User: The target is a STAS domain-containing protein from Streptomyces.

Target sequence: MTVPGRGVLRVLRVAGEVDIDTAPVLQFALQQSVADRPHTTVVDLSALVFGDSSTLNALIRAHHRLPALVITGPLRPTVRRLFTLSGLEDFFTTAPDTGTVVKRVTAP

Starting antibody Fv, numbered sequentially along each chain: VH: QVQLQQPGAELVKPGASVRLSCKASGYTFEDYSIYWVRQRPGQGLQSIGGIEILWDKKNFNERFKTKATLTVDKSSSIAYLQLNSLTSEDSAVYYCTRGGKEDDNDFEEYWGQGTLVTVSA VL: DIQMTQTTSSLSASLGDRVTISCRASQDIIGELNWYQQKPDGTVKLLIYYANKLQSGVSSRFSGSGSGTDYSLTIKNLEQEDIATYFCQQLFLYPYTFGGGTKLEIK

All structures and effects here are predicted, and none rests on a binding measurement.

What does light-chain E32R do?

Model: It is predicted to diminish binding. E32, in CDR-L1, forms salt bridges with target R61 and R65. Arginine probably turns that attraction into repulsion, though its pose is too uncertain to assign contacts.

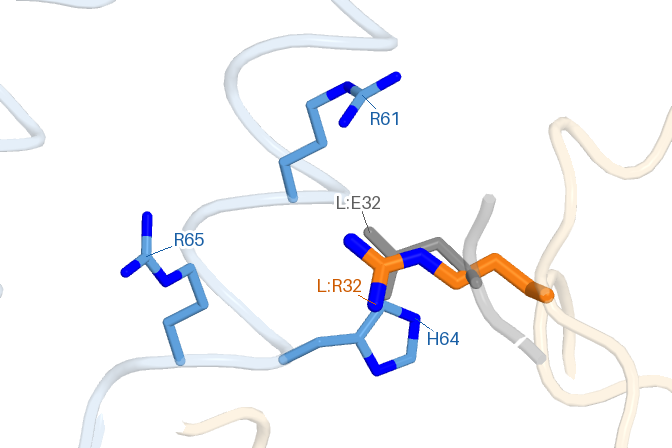
Light-chain E32R (old side chain gray, new orange) beside target R61, H64 and R65 (blue). The close-ups each come from a single predicted structure, whose polar contacts are dashed; some don't hold up in repeat predictions, and the text doesn't count them.

User: How about heavy-chain K101Q?

Model: This design ranks better and becomes the baseline. In CDR-H3, lysine hydrogen-bonds to the backbone of target L66, while glutamine bonds to that of R65. Heavy-chain E52 gains a bond to target H63, and heavy-chain K57 loses some contacts. Shedding a positive charge near the target's arginines may be the advantage.

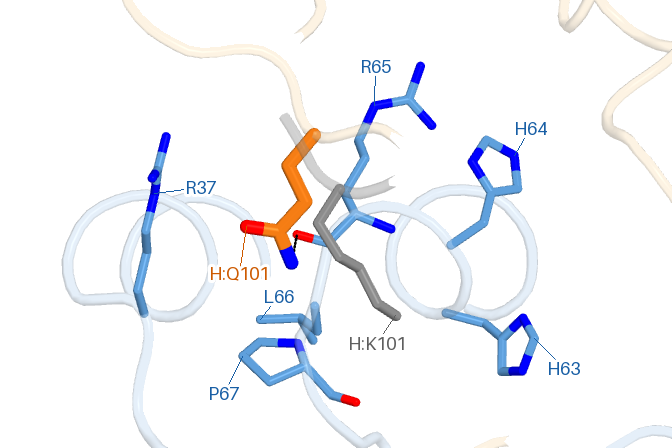
Heavy-chain K101Q with target R37, R65 and L66.

User: What happens with heavy-chain K57S?

Model: Computed binding goes down sharply. K57, in CDR-H2, hydrogen-bonds to the backbone of target D90. Serine is probably too short to reach it, but no reliable pose emerges.

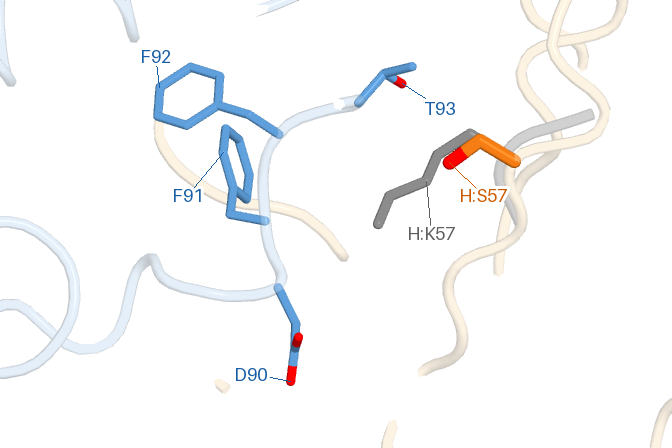
Heavy-chain K57S, overlaid on the baseline pose, near target D90 and F91.

User: And heavy-chain K57L?

Model: It ranks far worse, again with an uncertain pose. Leucine's side chain cannot donate a hydrogen bond, so both replacements suggest a need for lysine's long reach and charged tip.

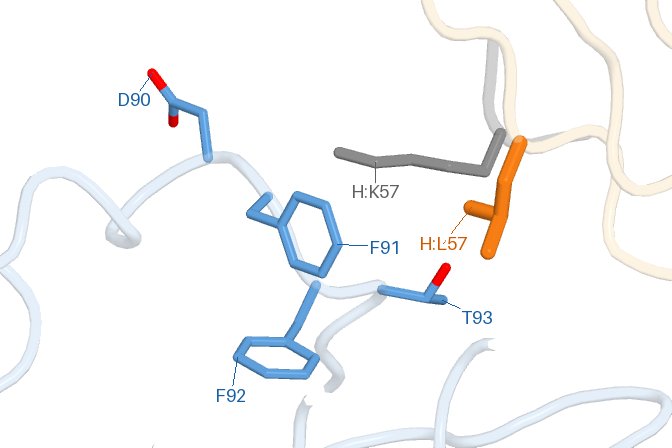
Heavy-chain K57L, overlaid on the baseline pose, near target D90 and F91.

User: What about heavy-chain D31T with E52R?

Model: The pair is predicted to boost binding greatly and joins the baseline. In CDR-H1, D31 hydrogen-bonds to target H39, whereas threonine rests against H39 and P67 and bonds to R37 through its own backbone. In CDR-H2, E52 bonds to target H63 and T93, whereas arginine bonds to the backbones of H63 and L66, a good use of its several donors. Heavy-chain L54 also gains contact with target P67 and A68, and light-chain Y94 bonds to H63. This design cannot divide the credit between the changes.

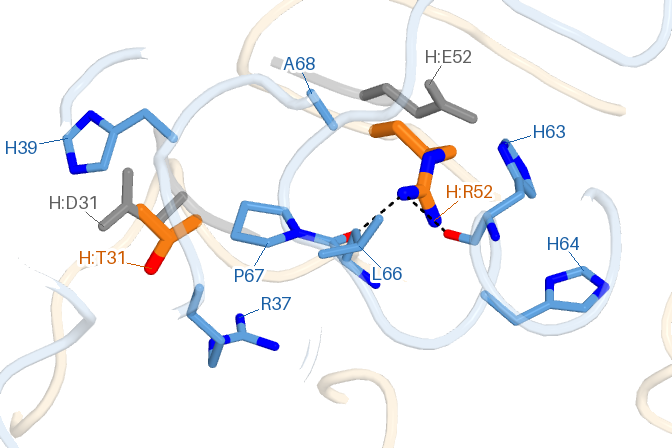
Heavy-chain D31T and E52R with target R37, H39, H63, L66 and P67.

User: How does heavy-chain D104P fare?

Model: It is expected to hurt. Neither residue has a lasting target contact, yet light-chain Y50 loses its hydrogen bond to target R65, and light-chain L93 leaves target I60. Proline may act indirectly by reshaping CDR-H3.

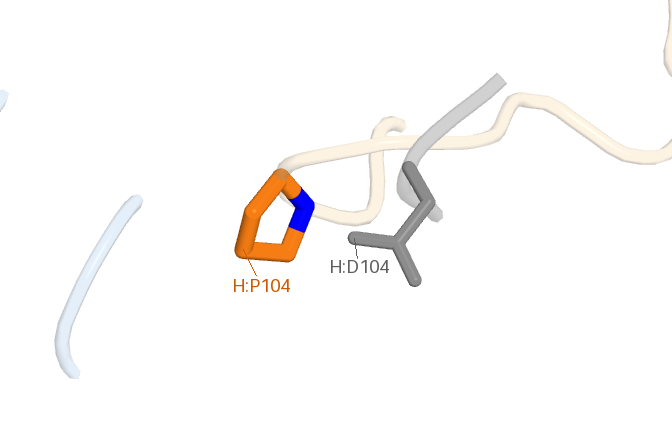
Heavy-chain D104P, with the old binder overlaid on the new pose and no target residue close enough to draw.

User: And heavy-chain Y32W with Q101S?

Model: The ranking is about the same, so neither is kept. Both aromatic residues lie against target R37. Q101 also hydrogen-bonds to R37 in this baseline, while serine only grazes it, so that bond may be dispensable.

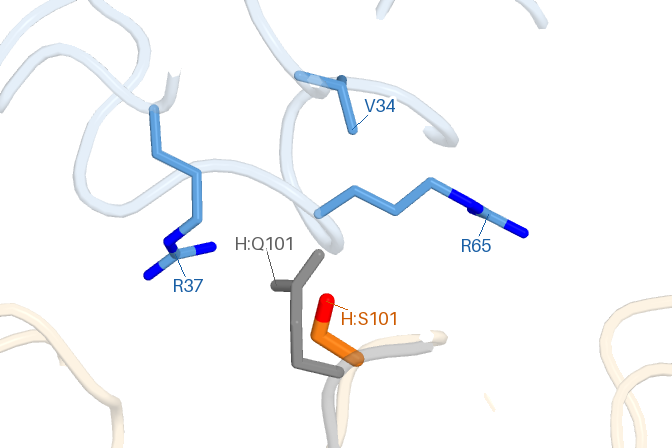
Heavy-chain Q101S near target V34, R37 and R65.

User: What does reverting with heavy-chain T31D do?

Model: Computed binding goes down. Aspartate forms a salt bridge with target R6 but gives up threonine's contacts with R37, H39 and P67. Threonine's close fit appears to be worth more, so it probably contributes to the earlier paired gain.

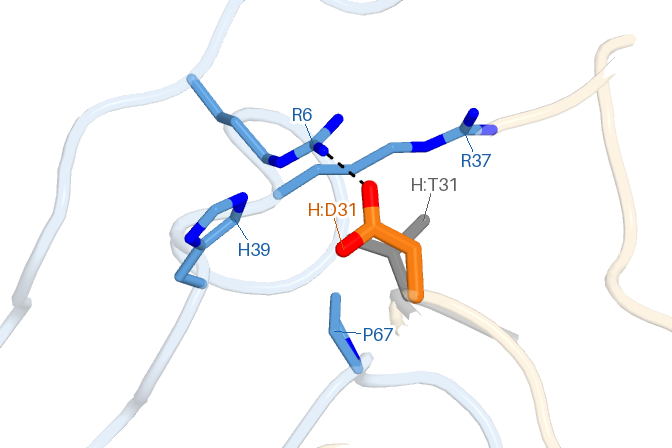
Heavy-chain T31D with target R6, R37, H39 and P67.

User: What about heavy-chain Y32W alone?

Model: Predicted binding is essentially unchanged, and Y32 stays. Either ring offers target R37 a flat surface. This suggests that Q101S is also roughly neutral in the earlier pair.

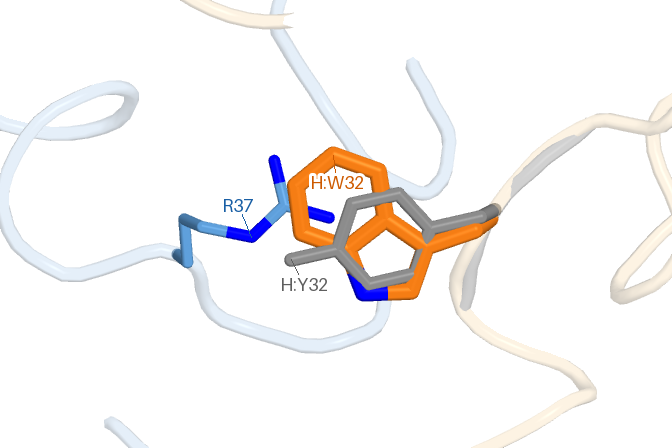
Heavy-chain Y32W beside target R37.

User: And heavy-chain T31D with light-chain L93R?

Model: Together they rank far worse. Aspartate keeps little contact with target H39 and P67. In CDR-L3, L93 touches target I60 and F91, while arginine leaves I60, lies along G87, L88 and F91, and bonds to the S86 backbone. T31D is already unfavorable, but a charge in this hydrophobic patch may add to the cost.

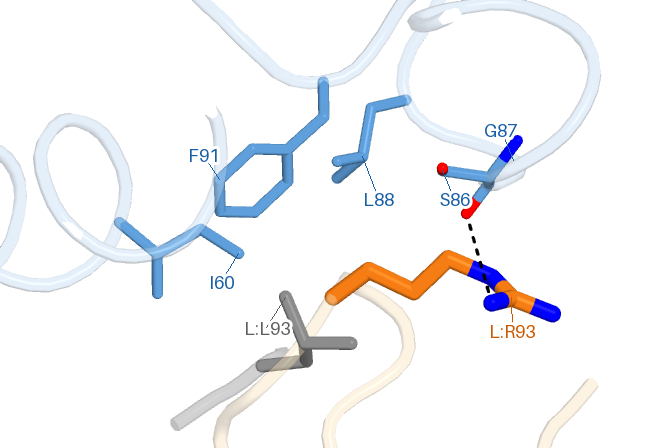
Light-chain L93R with target I60, S86, L88 and F91.

User: How do light-chain L93F and Y96F do together?

Model: They are predicted to diminish binding greatly. F93 trades target I60 for L88 while keeping F91. F96 loses tyrosine's hydrogen bond to target H64 but still lies against it, and also touches F91. This design alone cannot assign the loss to either change.

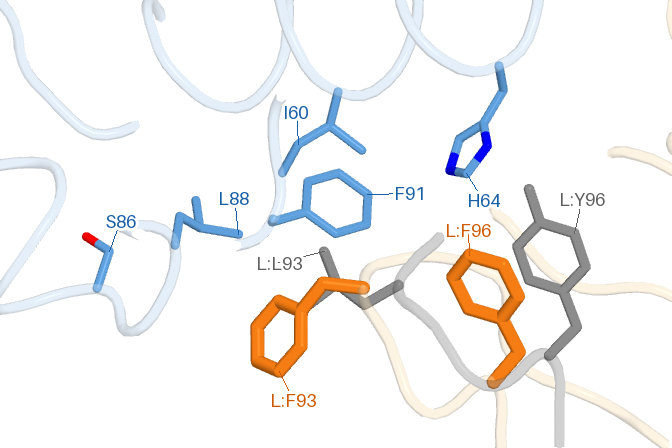
Light-chain L93F and Y96F with target I60, H64, L88 and F91.

User: What about reverting with heavy-chain Q101K?

Model: It is expected to hurt a great deal. Glutamine's hydrogen bond to target R37 gives way to a positive charge beside that arginine. The pose shifts, and light-chain Y94 loses its contacts with target H63, H64 and F91. Since serine seems tolerated, repulsion is a likelier cause than the missing bond.

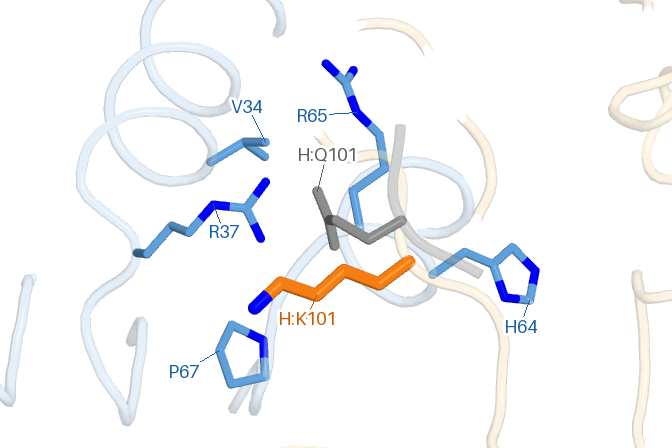
Heavy-chain Q101K with target R37, H64 and R65.

User: And light-chain F92Q with L93F?

Model: Computed binding goes down steeply. Position 92 keeps its backbone hydrogen bond to target H64, but glutamine lacks the ring's contact with I60. F93 again moves from I60 to L88, so both positions lose the same hydrophobic partner, a plausible reason for the drop.

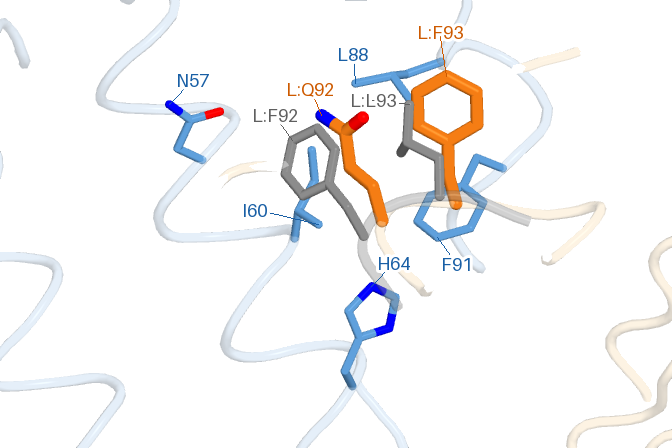
Light-chain F92Q and L93F with target I60, H64, L88 and F91.

User: What does light-chain F92N do?

Model: It ranks worse. The backbone bond to target H64 survives, but the small polar side chain no longer covers I60, which likely accounts for the loss.

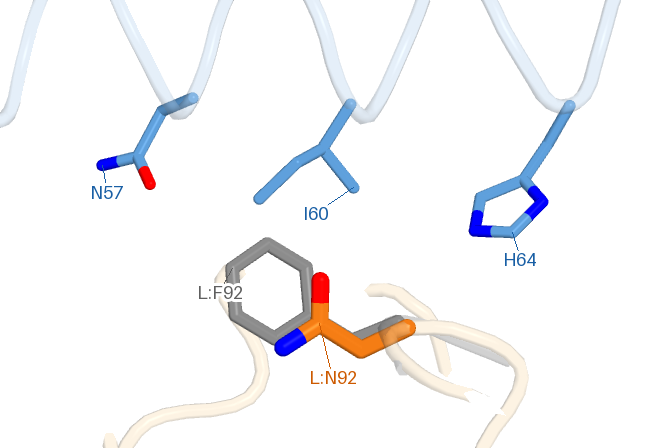
Light-chain F92N near target N57, I60 and H64.

User: And light-chain F92Y?

Model: This change is predicted to diminish binding. Tyrosine keeps the contacts with target I60 and H64 and adds a hydrogen bond to N57. However, light-chain Y94 loses its hold on target H63 and H64, so accommodating the hydroxyl may disturb the loop.

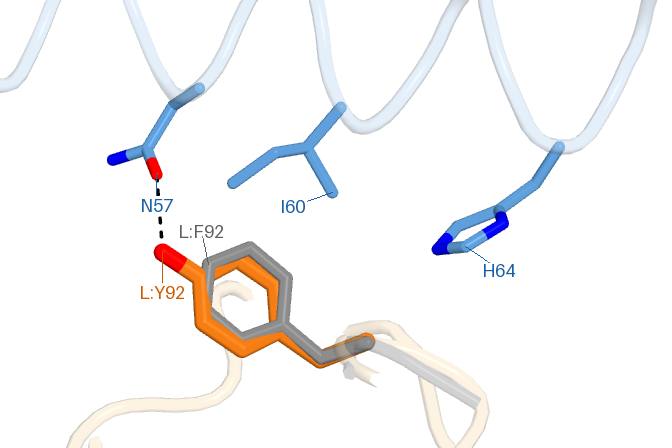
Light-chain F92Y near target N57, I60 and H64.

User: How about light-chain F92T?

Model: Computed binding goes down. Threonine only brushes target I60 and F91, and the backbone bond to H64 disappears. Light-chain Y94 and Y96 also lose their hydrogen bonds to target H63 and H64. Phenylalanine may both cover I60 and help position CDR-L3.

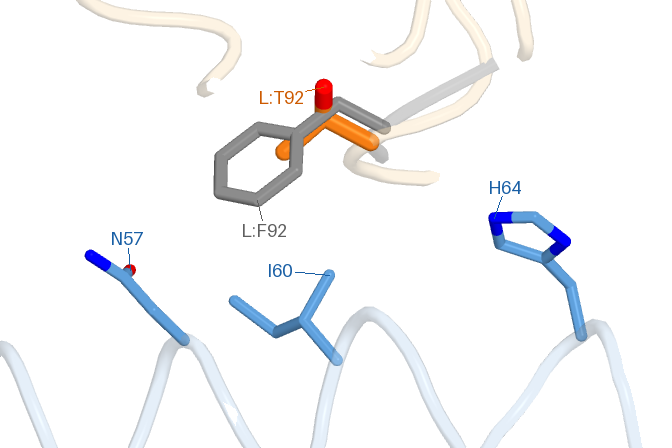
Light-chain F92T near target N57, I60 and H64.

User: What about light-chain Y96F alone?

Model: It is expected to help, and it enters the baseline. The ring stays against target H64 without tyrosine's hydrogen bond. The contacts do not explain the gain, though the hydroxyl may cost more to bury than its bond repays. This points to L93F as the likely liability when the two are combined.

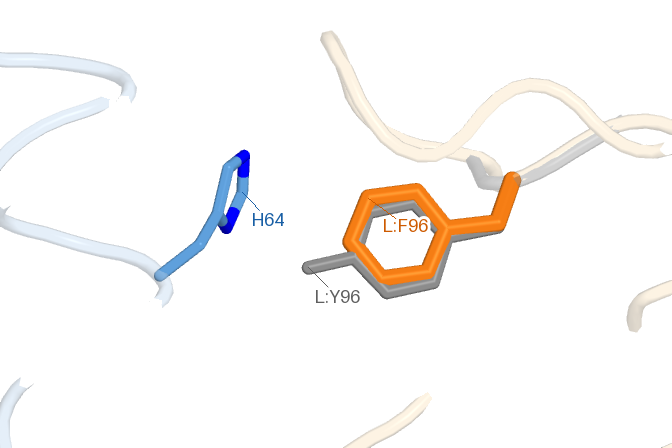
Light-chain Y96F beside target H64.

User: And light-chain Y50L?

Model: It ranks about level, so Y50 stays. In CDR-L2, tyrosine lies against target R65 and hydrogen-bonds to it, while leucine makes only glancing contact with R61 and R65. Light-chain I30 and L91 lose backbone bonds too, but heavy-chain E102 gains a salt bridge with R65, which may compensate.

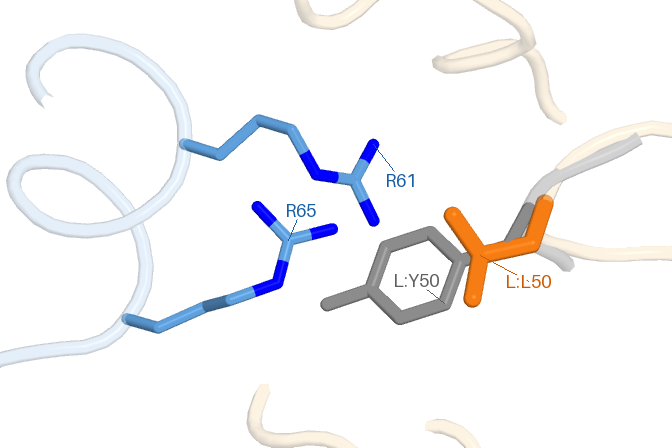
Light-chain Y50L near target R61 and R65.

User: Which design is best overall?

Model: The one with heavy-chain D31T, E52R and K101Q plus light-chain Y96F. It ranks far better than the start, and its interface is predicted with confidence.

Final sequence: VH: QVQLQQPGAELVKPGASVRLSCKASGYTFETYSIYWVRQRPGQGLQSIGGIRILWDKKNFNERFKTKATLTVDKSSSIAYLQLNSLTSEDSAVYYCTRGGQEDDNDFEEYWGQGTLVTVSA VL: DIQMTQTTSSLSASLGDRVTISCRASQDIIGELNWYQQKPDGTVKLLIYYANKLQSGVSSRFSGSGSGTDYSLTIKNLEQEDIATYFCQQLFLYPFTFGGGTKLEIK

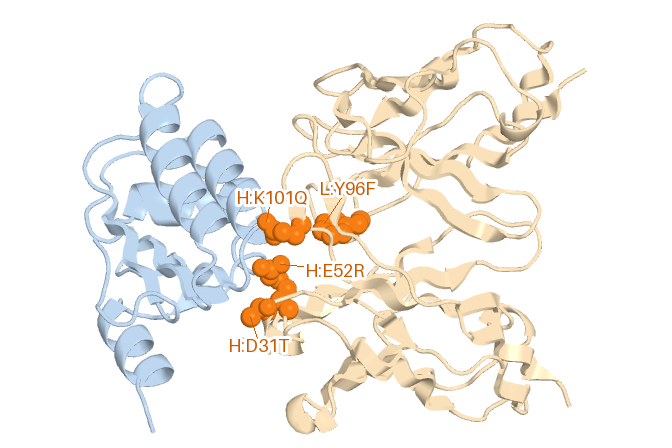
The final complex, with the target pale blue, the binder pale orange and side chains that differ from the start as orange spheres.

User: What does this target want from a binder?

Model: The predictions favor an acid at light-chain 32, facing target R61 and R65, and a neutral residue at heavy-chain 101, near target R37. They disfavor a positive charge at either position. Long, basic side chains suit places where they reach the target's backbone: heavy-chain K57 at D90 and, with less direct evidence, heavy-chain R52 at H63 and L66. Heavy-chain 31 does better with threonine against target H39 and P67 than with aspartate.

In the light chain, the predictions favor hydrophobic F92 and L93 at target I60, and F96 at target H64. Heavy-chain L54 and W55 and light-chain Y94 also make extensive contacts, though no design varies them. Heavy-chain 32 accepts tryptophan and light-chain 50 accepts leucine, without gain.

The predictions argue against polar replacements at light-chain 92, proline at heavy-chain 104, and probably bulkier or charged residues at light-chain 93. A new hydrogen bond or salt bridge does not by itself improve computed binding, particularly when existing contacts are lost with it.